# Minibinder variants against a Campylobacter phosphoribosyltransferase

The target was a phosphoribosyltransferase from Campylobacter, possibly a single domain of it.

Target sequence: MKLFYTYDEFESDARALAKSLKNEGFDAIIGVARGGFFLAARLAYLLGIRELRSVSVTQYKGSEQGSVNICSLPQITEAKKVLVCDDICDSGACLSALMSELRQSSSSEFGSATLFYKSTAIFKPDFYAKQALGWIVFPWEVDALGEEF

Starting binder sequence: SFDEEVQIMLNALGEAPEEEFDDMTRLLLRFYRYILRNFGVSEEDIDATVERAEEMIEEFKASQ

Modelled complex:
Amino acid sequence: MKLFYTYDEFESDARALAKSLKNEGFDAIIGVARGGFFLAARLAYLLGIRELRSVSVTQYKGSEQGSVNICSLPQITEAKKVLVCDDICDSGACLSALMSELRQSSSSEFGSATLFYKSTAIFKPDFYAKQALGWIVFPWEVDALGEEF
Amino acid sequence: SFDEEVQIMLNALGEAPEEEFDDMTRLLLRFYRYILRNFGVSEEDIDATVERAEEMIEEFKASQ
């Protein structure tokens, strides 16, 4: 069943996440493009965090091995605690691989936040706004297709 | 300020591949239109704000 997620719901969930994150001491944010960057940018504004980065992560789909490719790992300057944002943690493979690589390449502390989390994922984000109970259709996915609602 | 927020986002997206930069900036402008409209900003002011952001995007690309 497709569940259409609205920008109003996104704004509400982003503010709820910001409230949960306010005293955690994050001083930099990385957004997993594309949908994760919407959340990362909004949280950076709400939390007053000035170090905002992006990363592209793809998962190879034509193989039973299913590999994750991190196209560009951002350089974190002096941040002590870094929040990694994605829109949904579905299988958890992409987020898990990214968190592992960041922790191997940096002494910073890393946390994770998503709008949605599926309980069947192999990786649980540290923070999430909602549990996914179906196929989530994000408003920026609708905009990318050029459809009007 | 709005200009500072846009610049922070452009700096972050400037680390991404060019195709991803173009795609993300396009979607972010649509997102800003939606948010501003929901806060009751007039269409004229939304257009001006988005036009300013579009100018900043083009300036950023030219500086690369």

All structures and binding outcomes here were predicted by computation, and none was measured in an experiment.

## The aromatic patch and the first helix

The first candidate paired F31→R with N38→Q in the binder's second helix and was strongly disfavored by the calculation. F31 had rested against target Y7, F10 and F38, while N38 had hydrogen-bonded to target D8. The variant could not be placed reliably. Forcing a charge among aromatic rings was a plausible cause, though neither mutation was tested alone.

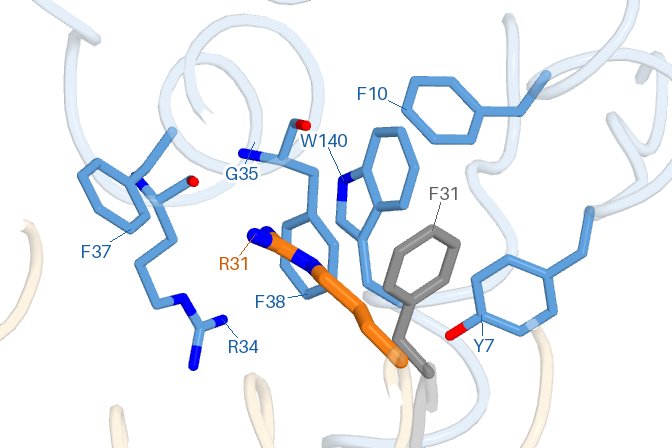
F31→R near target Y7, F10 and F38, overlaid on the earlier pose, with the old side chain gray, the new one orange and target residues blue. Here and below, any dashes link polar atoms that lie close in one sampled model; a bond that most other predictions lack is treated as absent in the text.

Binder L28→R came out far behind the starting design in the prediction. The leucine had contacted target F37 and F38, and with arginine no dependable binding mode emerged. Those rings probably offered too little compensation for stripping water from a charged group.

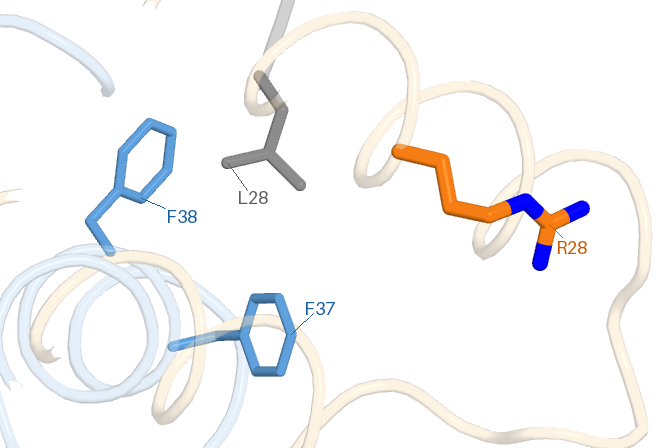
L28→R overlaid on the earlier pose, beside target F37 and F38.

M9→L, in the binder's first helix, came out ahead and became the incumbent. Both side chains touched target F37 and A41, so leucine may simply have suited the same greasy site with less flexibility to lose. Elsewhere, binder Y34 gained a hydrogen bond to the backbone of target D8, and binder N38 lost its bond to that residue.

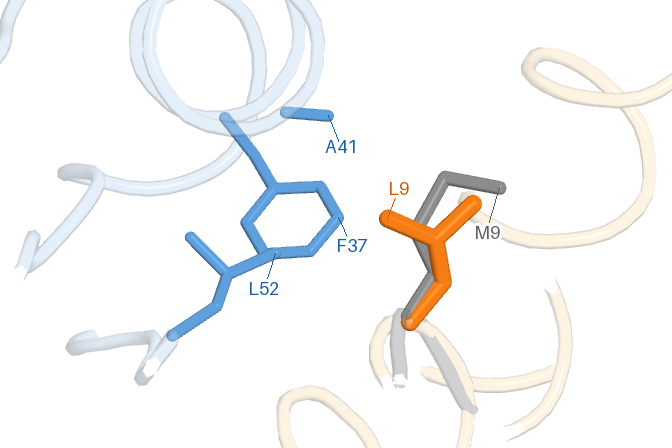
M9→L with target F37, A41 and L52.

The calculation disfavored E5→K, a charge reversal in the same helix. Lysine lay against target Y45 just as glutamate had, leaving no clear local explanation. The losses were distant: binder L27 left target A144, and binder R30 lost its packing and salt bridge with target D143.

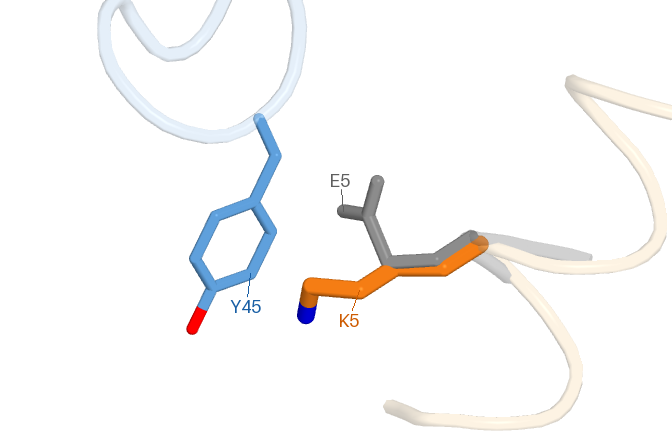
E5→K beside target Y45.

A candidate combining A12→Q in the first helix with F39→W in the second fell far behind the incumbent. A12 had nestled against target F37, L52 and R53, its backbone bonded to target S54, whereas F39 had only grazed target R15 and R42. No trustworthy complex resulted. Crowding at the alanine site seemed likely, but the tryptophan could have contributed.

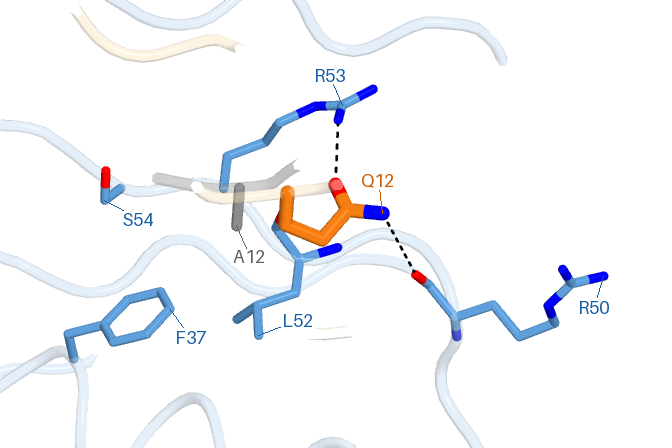
A12→Q among target F37, L52, R53 and S54.

## The strand around target S56

Binder L13→F together with E20→K was heavily disfavored. L13 had touched target F37, and E20, early in the second helix, had hydrogen-bonded to target S56. Without a credible model of the complex, the effects of extra bulk and reversed charge could not be separated.

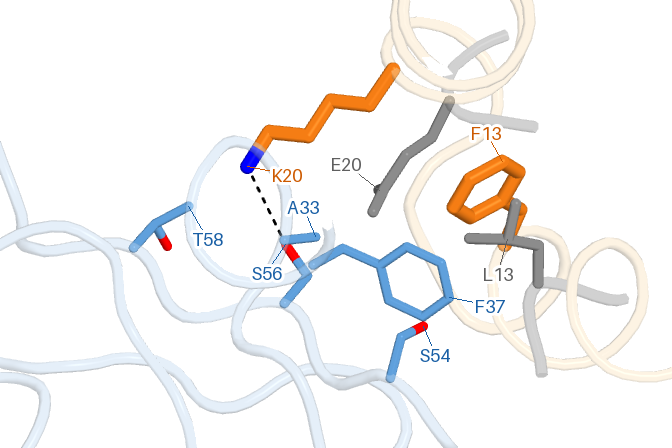
L13→F and E20→K with target F37, S54 and S56.

On its own, E20→R came out far behind in the prediction. Arginine could not accept a hydrogen bond from target S56 as a carboxylate could, and the binder's placement again became uncertain. Both candidates with a positive residue here fared badly, suggesting that the acid mattered.

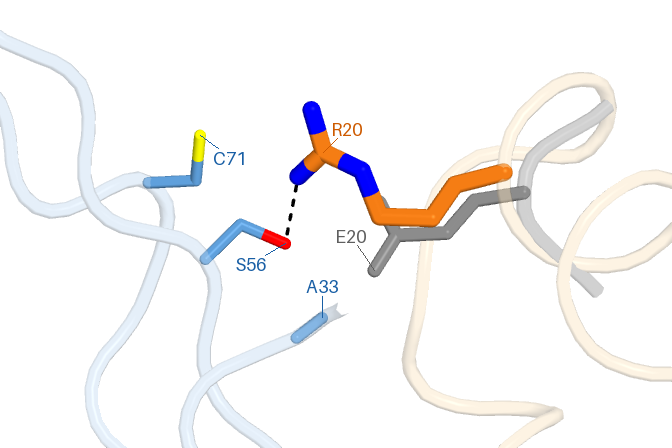
E20→R near target A33, S56 and C71.

## Target Y7 and the charged edges

Y34→Q in the binder's second helix was favored by the calculation and joined L9 in the incumbent. Tyrosine had contacted target Y7 and D8, hydrogen-bonding to the latter, while glutamine kept only Y7. Binder N38 regained its bond to D8 and binder F31 reached target W140, although binder L27 lost target A144. The smaller residue may have let its neighbors settle.

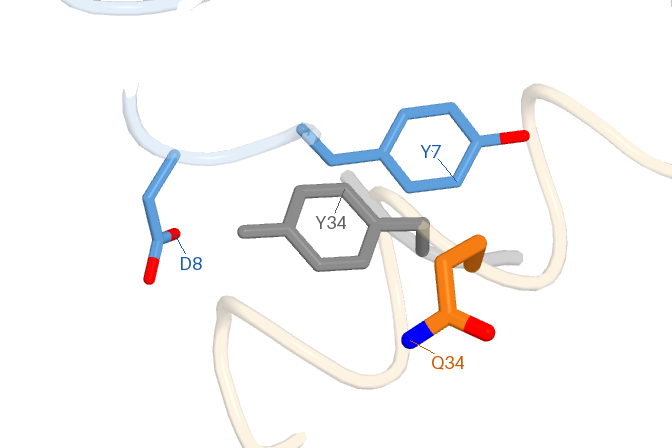
Y34→Q with target Y7 and D8.

Near the binder's N-terminus, E4→R came out behind. Glutamate had made only glancing contact with target R50. Arginine put a second positive charge close to it, so repulsion was a reasonable explanation.

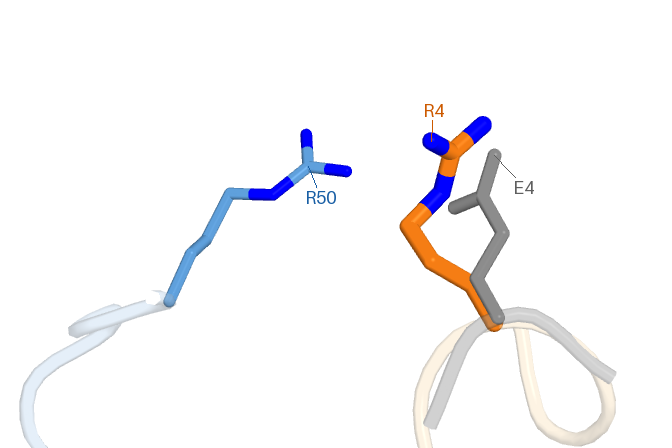
E4→R beside target R50.

The next mutation, R30→H in the second helix, was disfavored. Arginine had skimmed target V142, D143 and F149, whereas histidine bonded to the V142 backbone and leaned on the other two. Binder I8, however, lost contact with target R50. Closer local contacts did not guarantee better predicted binding.

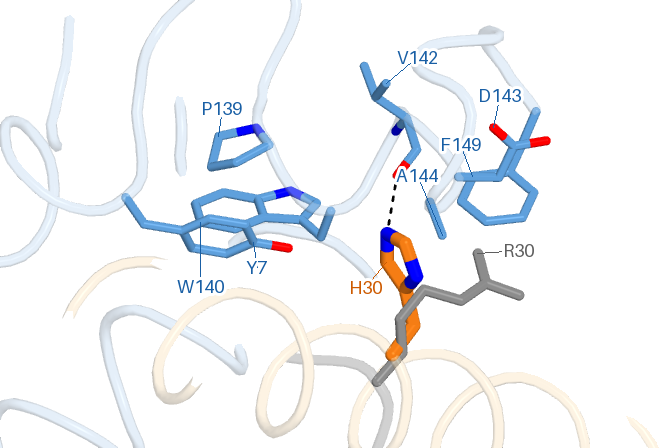
R30→H near target V142, D143 and F149.

Binder L27→K left the prediction about level and was not kept. Lysine preserved the leucine's contact with target F38 but approached the like-charged target R34, against which binder E20 now packed. That nearby acid may have softened the repulsion.

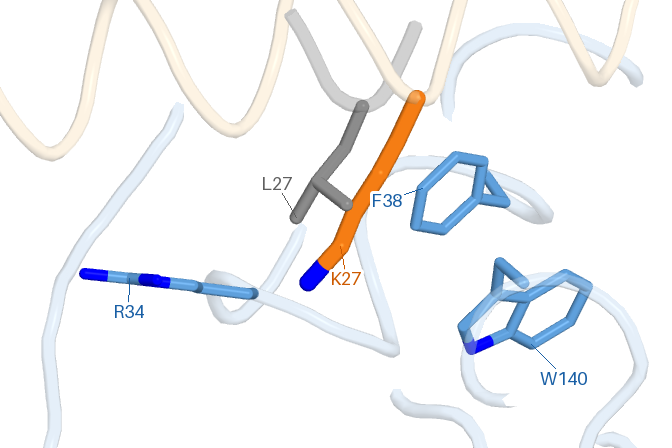
L27→K with target R34, F38 and W140.

## The hydrophobic center

The second-helix pair M24→Q and F31→M finished behind the incumbent. At position 24, glutamine kept target R34 and F37 and added a bond to the R34 backbone, but lost target F38. At 31, methionine kept target Y7, F10 and F38 but lost W140. The backbone bond from binder A12 to target S54 also disappeared. Thinner coverage of the rings may have hurt, though neither mutation could be singled out.

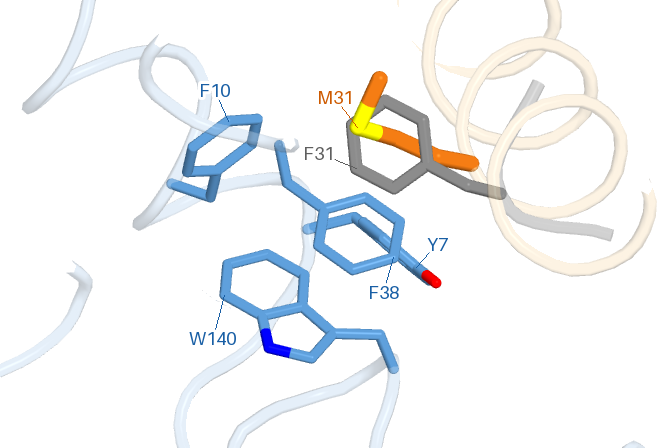
F31→M among target Y7, F10, F38 and W140.

Binder L9→I was neither favored nor disfavored, so leucine stayed. Both isomers touched target F37 and A41. The bond between binder A12 and target S54 vanished here too, at no evident cost.

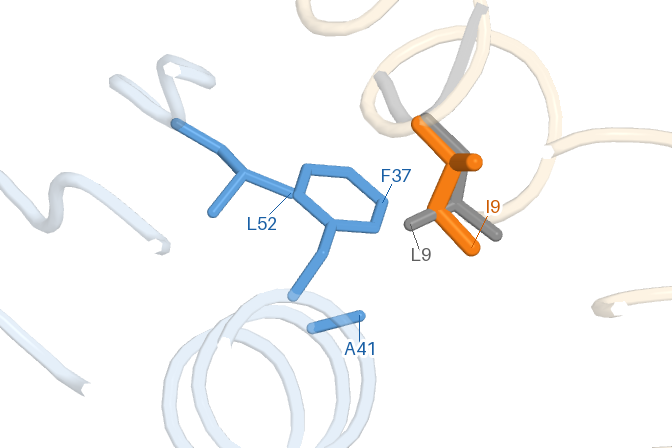
L9→I with target F37, A41 and L52.

With F31→T, the candidate roughly tied the incumbent, which kept its phenylalanine. Threonine held target Y7 and F38 while giving up F10 and W140. A new hydrogen bond from binder Q34 to target Y7 may have compensated.

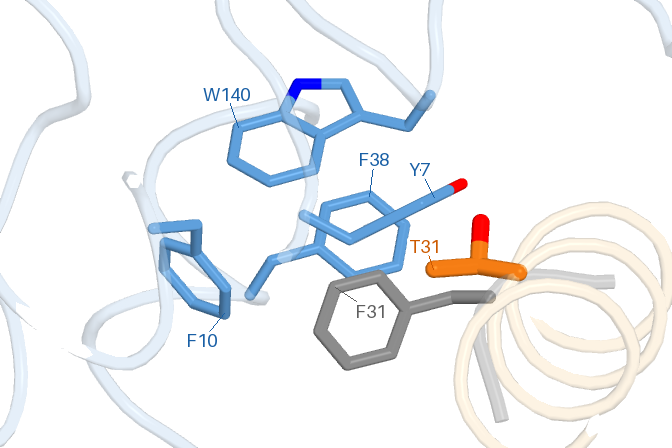
F31→T among target Y7, F10, F38 and W140.

## The helix ends and the connecting loop

E5→W, combined with A16→L in the binder's loop, came out ahead, and both were carried forward. Tryptophan extended the contact with target Y45 to A41 and A44. Leucine reached target A33, S54, V55 and S56, where alanine had had no stable partner. Binder E4 gained a salt bridge to target R50, and binder E15 packed against target R53 and bonded to the S54 backbone, while binder L9 lost target A41. Burying more nonpolar surface probably helped, but each mutation's share was unresolved.

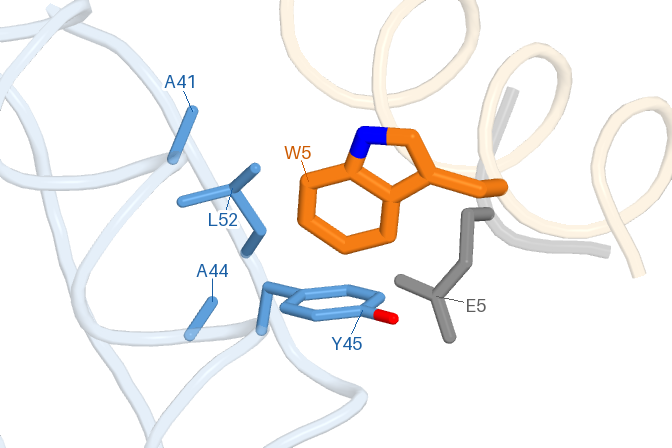
E5→W with target A41, A44 and Y45.

Binder N38→Y made little difference to the calculation and was set aside. Asparagine had by now only brushed target Y7, whereas tyrosine packed and hydrogen-bonded with target D8. Binder R30 lost a bond to the backbone of target V142, perhaps cancelling the gain.

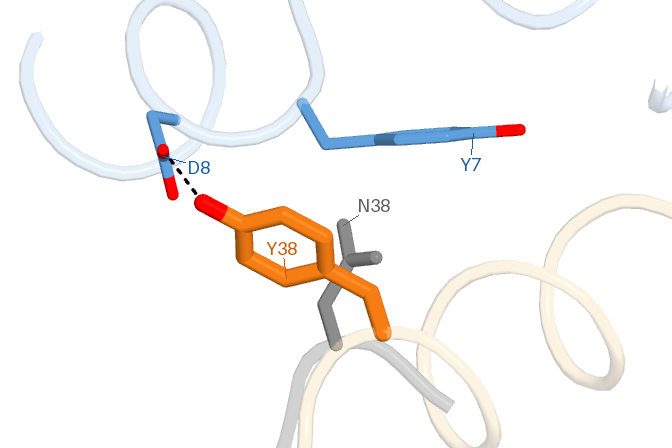
N38→Y beside target Y7 and D8.

A candidate carrying W5→R and D23→E came out about even, leaving the incumbent unchanged. Arginine kept only target Y45 of the tryptophan's partners. Glutamate preserved the aspartate's salt bridge to target R34 and added packing there. Binder E4, E15 and R30 each lost a polar interaction. The mutations might have offset each other, but the tie cautioned against blaming charge alone for the earlier E5→K result.

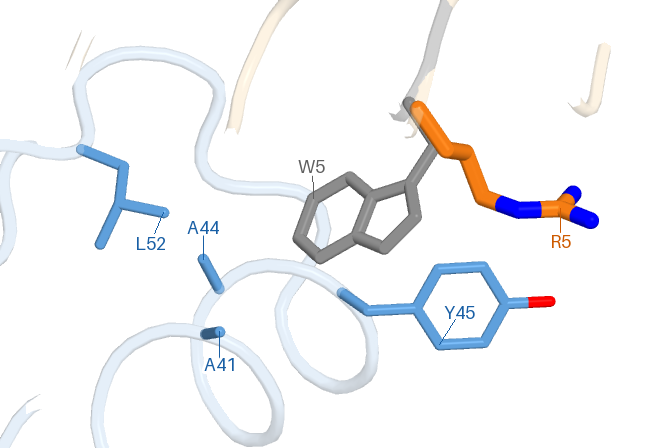
W5→R near target A41, A44 and Y45.

The triple mutation Q34→L, I35→Q and N38→Y in the second helix was favored and became the incumbent. Leucine kept target Y7 and added P139. Glutamine packed and hydrogen-bonded with Y7, where isoleucine had made no lasting contact, and tyrosine spread across target Y7, D8 and E11. Elsewhere binder W5 and L9 gained contacts, while binder L16 and L28 lost some. Fuller enclosure of Y7 was a plausible benefit. Since N38→Y alone had been neutral, the gain apparently needed at least one of its companions.

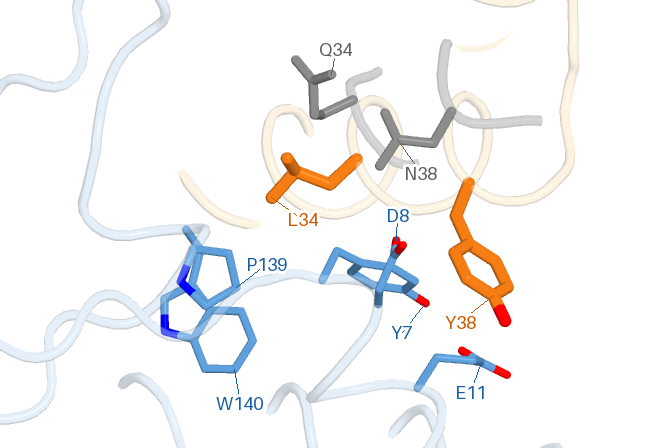
N38→Y and Q34→L with target Y7, D8, E11 and P139.

In the binder's loop, P17→Y scarcely moved the prediction and was not adopted. Proline had lightly touched target S72, and tyrosine merely skimmed target C71, consistent with a peripheral position.

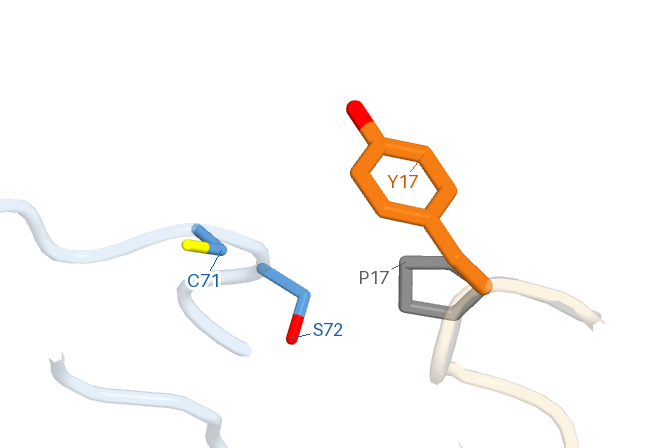
P17→Y near target C71 and S72.

## The interface as a whole

The best design overall carried E5→W, M9→L, A16→L, Y34→L, I35→Q and N38→Y. It came out far ahead of the start in the prediction, with a confidently modelled interface.

Final binder sequence: SFDEWVQILLNALGELPEEEFDDMTRLLLRFYRLQLRYFGVSEEDIDATVERAEEMIEEFKASQ

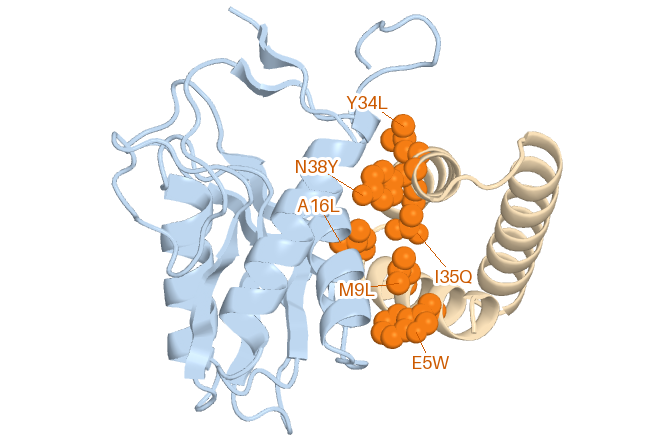
The final complex, with the target pale blue, the binder pale orange and side chains that differ from the start as orange spheres.

The predictions favored a nonpolar center, with binder L9, A12, L13, M24, L28 and F31 covering target F37, F38 and their neighbors. Position 9 suited leucine or isoleucine, and position 31 tolerated threonine. Around that center, the preferred design kept acids at binder 15, 20 and 23, facing target R53, S56 and R34 respectively. At the margins, the calculation favored two groups of side chains: large hydrophobes at 5 and 16, against target Y45 and V55, and leucine, glutamine and tyrosine at 34, 35 and 38, around target Y7.

The predictions argued most strongly against arginine at binder 20 or 28, and also against arginine at 4, lysine at 5 and histidine at 30. Arginine at 31, larger residues at 12 or 13 and glutamine at 24 looked risky too, though each appeared only alongside another mutation.